# Antibody Fv variants against a cyanobacterial TIGR03792 family protein

The target is a cyanobacterial protein of the TIGR03792 family: MVIEFLRIEVTAQYREQYLQLDREIWTTALAKCPGFISKEVLLNPNKPAEVILIIRWASREEWKSTSCQLLAEVEAQFALATGSIHHQIIESVEYQVIAQ

The starting Fv, numbered sequentially along each chain: VH: QVQLVQSGAEVKKPGASVKVSCKASGYTSTLFSANWMRQAPGQGLEWMGWIISVGDLTKYADKFQGRVTFTLDTSISTAYMELSRLRSDDTAVYYCARFFITKSDFRSYWGQGTLVTVSS VL: DVVMTQSPLSLPVTLGQPASISCRSSQSLLEDDGNEDLHWYLQKPGQSPQLLIYKVSNRASGVPDRFSGSGSGTDFTLKISRVEAEDVGVYYCMQLLIGVFTFGQGTKLEIK

All structures and binding outcomes here are computed predictions, not measurements.

## The heavy chain and the target helices

The predicted effect of heavy N35→W on binding, judged against the starting design, is a reduction. Heavy N35, in CDR-H1, only grazes target L80, and with tryptophan the binder cannot be placed reliably. There may be too little room for the large ring.

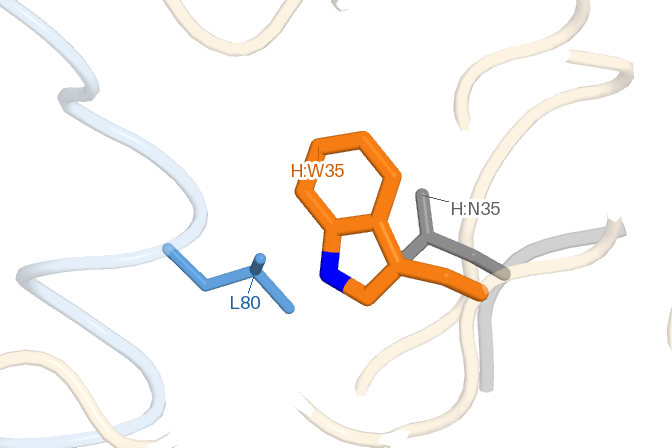
Heavy N35→W beside target L80, with the old side chain gray, the new one orange and the target residue blue. Throughout, dashed lines are the polar contacts of just the one model drawn; some don't hold up in repeat predictions, and the text doesn't count them.

As far as predicted binding goes, heavy F32→L is neutral. This CDR-H1 position hydrogen-bonds to target Q77 through its backbone, which either residue can supply. Leucine adds contact with target E73 as heavy L31 loses it, and the light L96 backbone gains a hydrogen bond to target S84, with no net benefit.

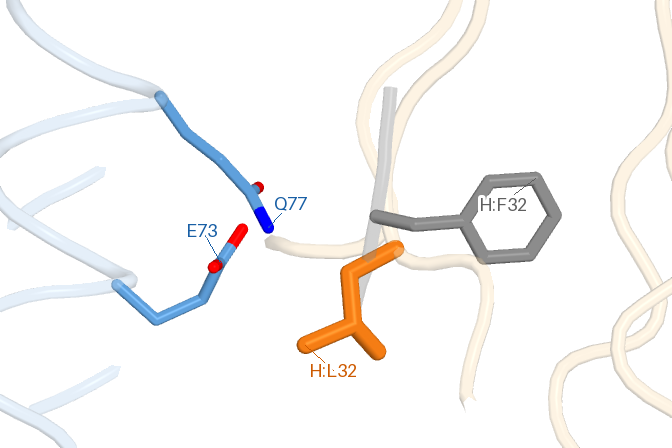
Heavy F32→L with target E73 and Q77.

With heavy V54→I, the binder is predicted to hold the target about as tightly. In CDR-H2, valine rests against target I25, T28 and Q77. Isoleucine also reaches target A29 and V74, but valine apparently covers enough of this largely nonpolar patch already.

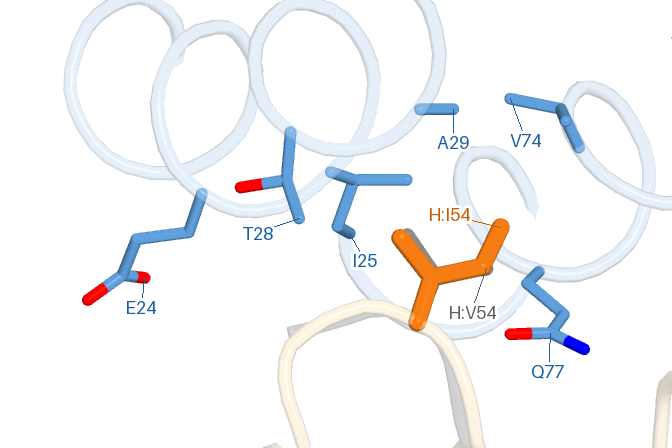
Heavy V54→I among target I25, T28, A29, V74 and Q77.

## The CDR3 loops and their neighbors

Heavy I101→L versus the best design so far: equivalent in predicted binding. This CDR-H3 side chain shifts from target L80 to A79, and the light L96 backbone gains a hydrogen bond to target S84. Either aliphatic shape seems to suit this nonpolar stretch of helix.

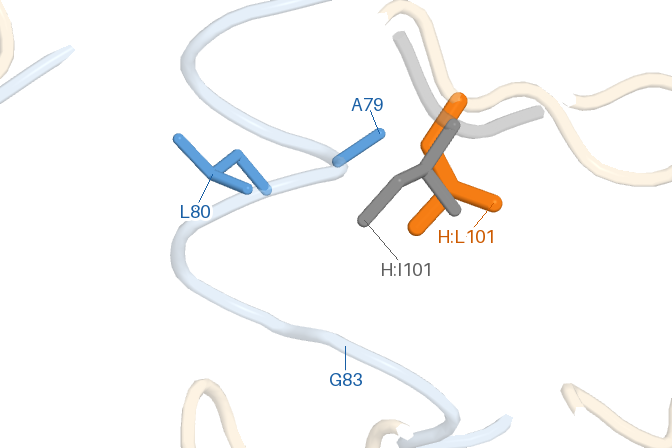
Heavy I101→L near target A79, L80 and G83.

According to the structural model, light I98→F leaves binding essentially unaffected. Both side chains reach from CDR-L3 to target Y14 and I85, suggesting that these loop residues accept different hydrophobic shapes. Light D33 loses its hydrogen bond and packing with target H86 at no evident net cost.

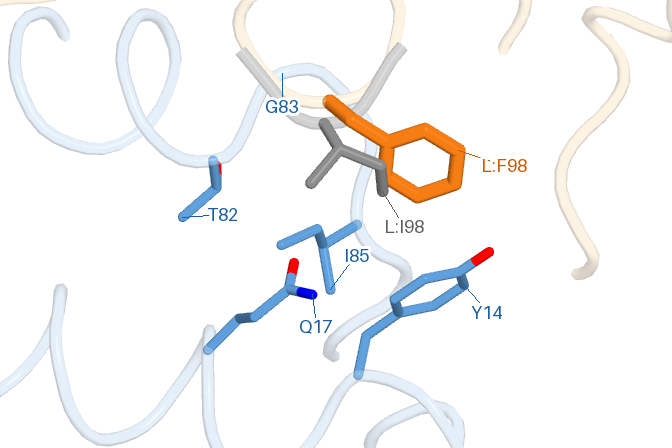
Light I98→F with target Y14 and I85.

The predicted effect of heavy I52→F + heavy S53→R + light L96→V is a large reduction in binding. Beforehand, heavy I52 lies against target I25 and Q77, heavy S53 hydrogen-bonds to that glutamine through backbone and side chain, and light L96 meets target G83. The mutant has no dependable modelled arrangement. Crowding in CDR-H2 is plausible, but no single mutation can be blamed.

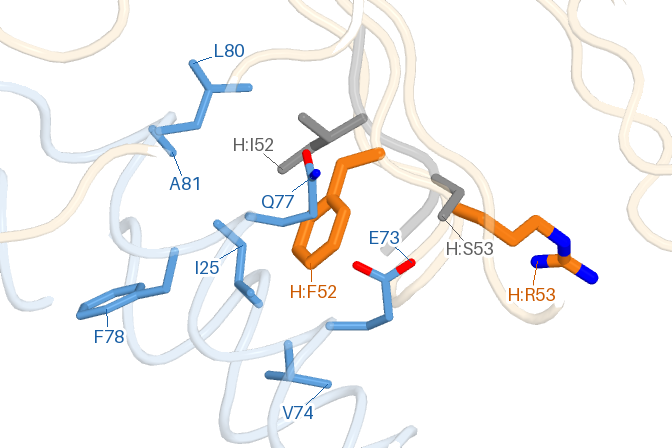
Heavy I52→F + heavy S53→R around target I25 and Q77.

As far as predicted binding goes, heavy S33→F + heavy V54→Q + light G99→L is strongly detrimental. Heavy S33 and light G99 originally brush the surface around target L80, while heavy V54 covers target I25 and T28. The new complex is too uncertain to read. Added bulk and the loss of a nonpolar side chain are both possible causes.

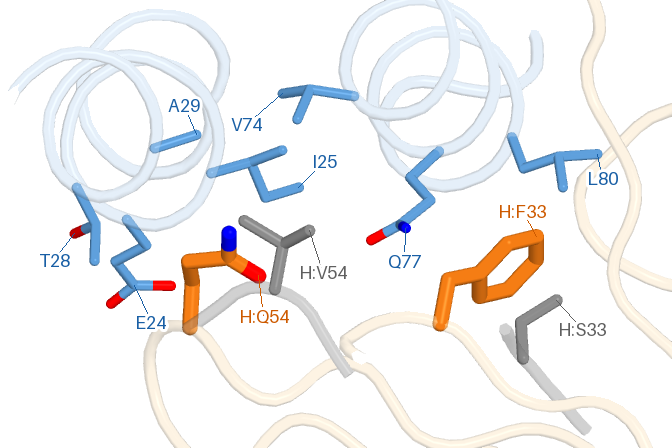
Heavy V54→Q + heavy S33→F with target I25, T28, Q77 and L80.

With heavy I101→N, the binder is predicted to hold the target far less tightly. Isoleucine leans on target L80, whereas asparagine yields no trustworthy placement. Since leucine is tolerated, the position probably needs a hydrophobic side chain: burying an amide costs its hydrogen bonds to water. The starting design remains the best so far.

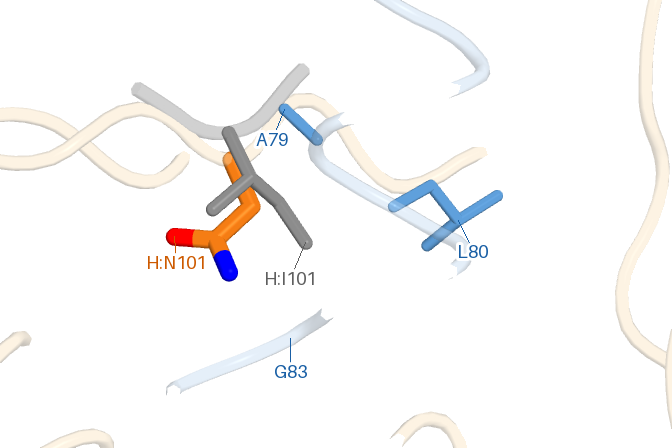
Heavy I101→N near target A79, L80 and G83.

## The light chain at the target's S84 loop

Light D37→N versus the best design so far: much stronger predicted binding. The CDR-L1 aspartate only skims target G83 and S84, while asparagine hydrogen-bonds to that serine. The light L96 backbone also bonds to target S84, and light D33 lets go of target H86. Both secondary changes also occur in neutral designs, so the likelier explanation is the amide itself, which can donate a hydrogen bond and avoids burying a charge. This mutation is carried forward.

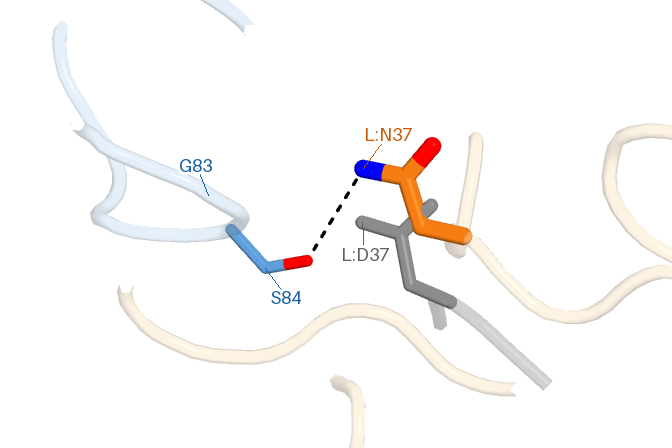
Light D37→N beside target G83 and S84.

## Around target I25 and Q77

According to the structural model, heavy V54→T + heavy I101→F + light I98→L leaves binding about the same. All three keep their packing partners, and threonine adds a side-chain hydrogen bond to target Q77. Heavy F32 loses its backbone bond to that glutamine and meets target E73, while heavy L31 leaves target L70 and E73. Gains and losses may cancel, and the set is not kept.

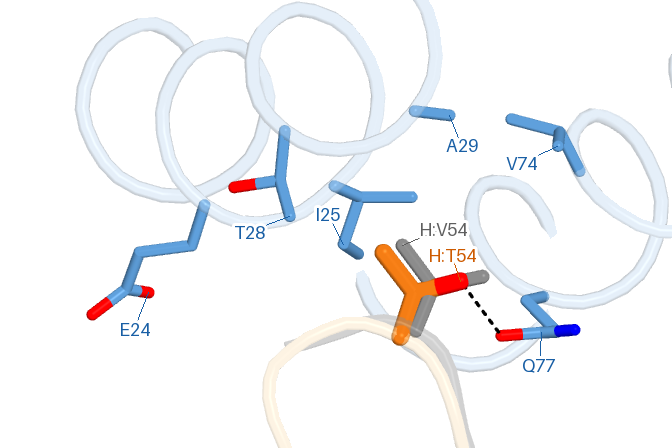
Heavy V54→T with target I25, T28 and Q77.

The predicted effect of heavy F32→I + heavy I52→L + heavy F100→W, judged against the best design so far, is an improvement. Heavy I32 lies against target E73 and Q77, replacing the backbone bond at that position. Heavy L52 keeps contact with target Q77 but not I25. In CDR-H3, heavy W100 settles onto target A76, which phenylalanine hardly reaches.

Heavy L31 leaves target L70 and E73, and heavy R98 loses its salt bridge to target E73. Closer packing along the helix may outweigh these losses, though no mutation can be credited separately. All three are carried forward.

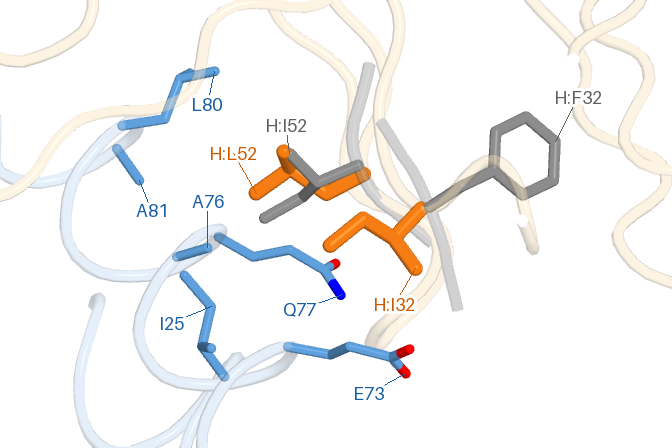
Heavy I52→L + heavy F32→I with target I25, E73 and Q77.

As far as predicted binding goes, heavy L52→N is strongly detrimental. Leucine sits against target Q77, and with asparagine the binding geometry becomes uncertain. The two are similar in size, so lost hydrophobicity is the likely cause. Even a polar partner such as glutamine offers methylene groups for nonpolar packing.

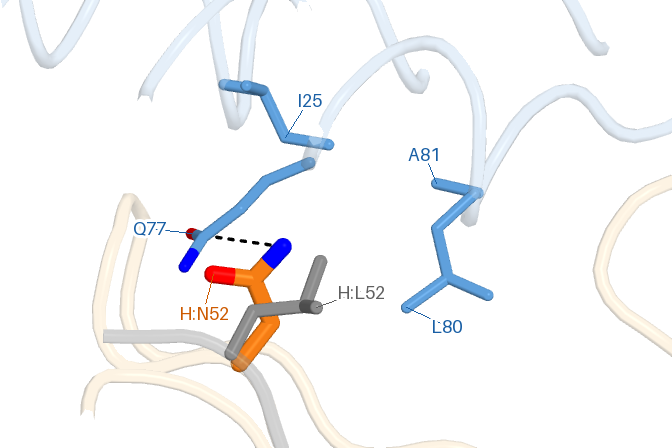
Heavy L52→N among target I25, Q77, L80 and A81.

With heavy S33→P + heavy V54→T + heavy F99→L, the binder is expected to bind far less tightly. Proline presses against target Q77 and L80, and threonine adds contact with target A29 and a hydrogen bond to Q77. However, heavy position 99 loses its faint touch on target L80, heavy I32 leaves target E73 and Q77, and light L30 leaves target Y14. Proline might distort CDR-H1, but its effect is not isolated.

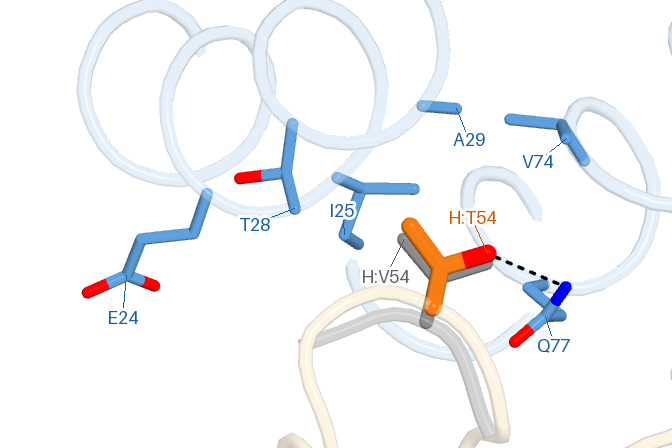
Heavy V54→T with target I25, T28, A29 and Q77.

## Near target Y14 and E24

Light L30→M versus the best design so far: equivalent in the prediction. The CDR-L1 leucine contacts target Y14 and S84, and methionine extends to target I85 as well. Its greater flexibility may offset that extra contact, and leucine stays.

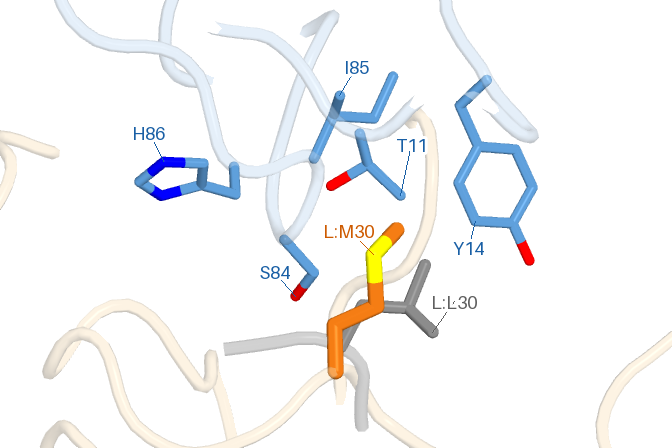
Light L30→M beside target Y14, S84 and I85.

According to the structural model, heavy V54→I + heavy L57→Y + light I98→Y greatly decreases binding. Heavy I54 adds target V74, while heavy Y57 keeps target E24 but trades I25 for L21. Light Y98 still meets target Y14 and I85, yet the backbone hydrogen bond that light I98 now makes to target G83 disappears. Light L30 also leaves target Y14. Because heavy V54→I alone is neutral in the starting design, suspicion falls on one or both tyrosines.

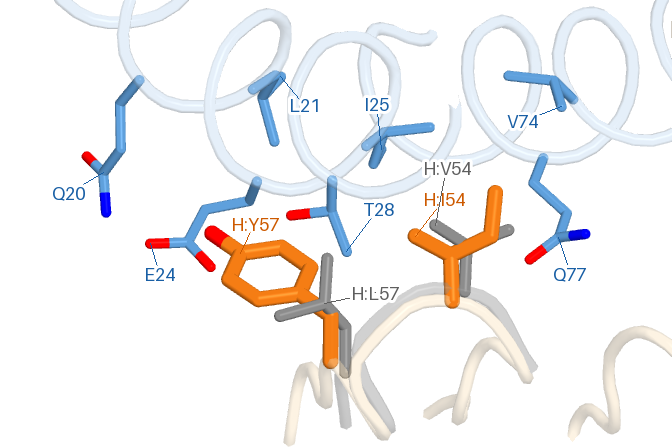
Heavy V54→I + heavy L57→Y with target L21, E24, I25 and V74.

## The helix end at target L80 and A81

The predicted effect of heavy S33→N on binding is an improvement. Serine scarcely reaches target L80 from CDR-H1, whereas asparagine rests against it. No new hydrogen bond to the target appears, so the modestly longer side chain probably helps by filling space. This mutation is carried forward.

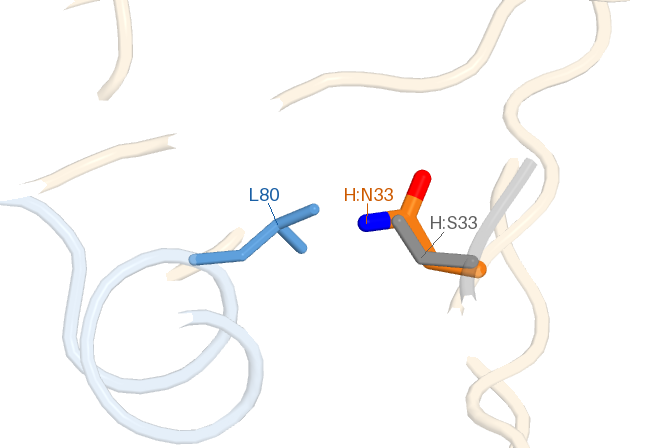
Heavy S33→N beside target L80.

As far as predicted binding goes, light G99→K is strongly detrimental. This CDR-L3 glycine forms a backbone-to-backbone hydrogen bond with target A81, and the lysine design has no reliable bound structure. Glycine may permit a close approach or loop shape that a long side chain obstructs.

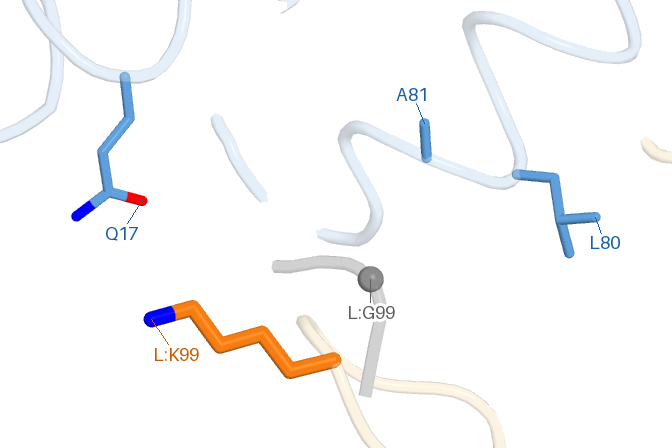
Light G99→K near target Q17, L80 and A81.

With heavy V54→I + light L96→W + light G99→R, the binder is predicted to bind far less tightly. Heavy I54 again adds target V74. Light W96 spreads onto target A79 and L80 but loses the backbone bond to target S84. Light R99 contacts target A81 and T82, replacing glycine's backbone bond to A81 with one from its side chain.

Elsewhere, heavy Y27 bonds to target E73 and heavy L31 regains target L70 and E73, while heavy I32 leaves target E73 and Q77 and light L30 leaves target Y14. The bulkier CDR-L3 may shift the whole binder, although the mutations' shares cannot be separated. New contacts need not compensate for those they displace.

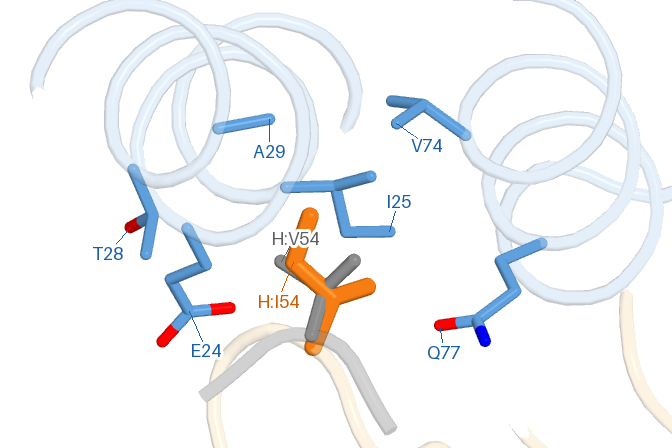
Heavy V54→I among target I25, T28, V74 and Q77.

## The whole interface

The best design overall carries light D37→N + heavy F32→I + heavy I52→L + heavy F100→W + heavy S33→N. It is predicted to bind much better than the starting design, and its interface is modelled with confidence.

Its sequence: VH: QVQLVQSGAEVKKPGASVKVSCKASGYTSTLINANWMRQAPGQGLEWMGWILSVGDLTKYADKFQGRVTFTLDTSISTAYMELSRLRSDDTAVYYCARFWITKSDFRSYWGQGTLVTVSS VL: DVVMTQSPLSLPVTLGQPASISCRSSQSLLEDDGNENLHWYLQKPGQSPQLLIYKVSNRASGVPDRFSGSGSGTDFTLKISRVEAEDVGVYYCMQLLIGVFTFGQGTKLEIK

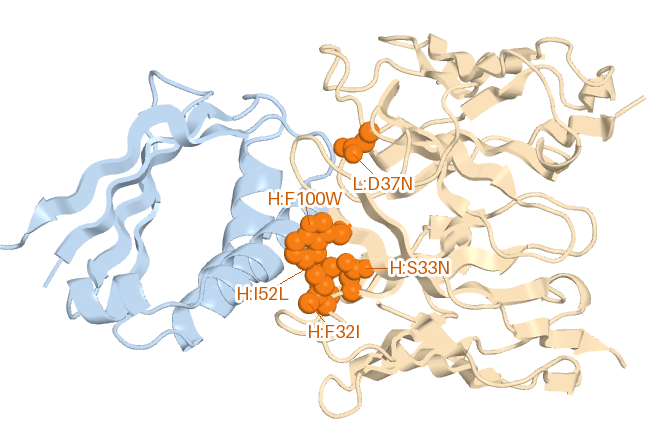
The final complex, with the target pale blue, the binder pale orange and side chains that differ from the start as orange spheres.

Along the target helices, the predictions favor mostly hydrophobic coverage. Heavy I32 and W100 cover the region around target E73 and A76, while heavy W50, heavy I101 and light F101 surround target L80, joined by the modestly sized heavy N33. Aliphatic residues at heavy 52, 54 and 57 meet target I25, and heavy S53 and the heavy V54 backbone hydrogen-bond to target Q77.

At the helix end and the following loop, they favor a neutral amide at light 37 for target S84, glycine at light 99 for target A81, and intact backbone bonds from light L96 and I98. Nonpolar side chains at light 30 and 98 suit target Y14.

Conservative hydrophobic swaps at heavy 54, heavy 101 and light 30 change little. The predictions argue against asparagine at heavy 52 or 101, tryptophan at heavy 35 and long side chains at light 99. Phenylalanine or proline at heavy 33, and bulkier residues at heavy 52, 53 and 57 or light 96, also warrant caution, though that evidence comes only from combined mutations.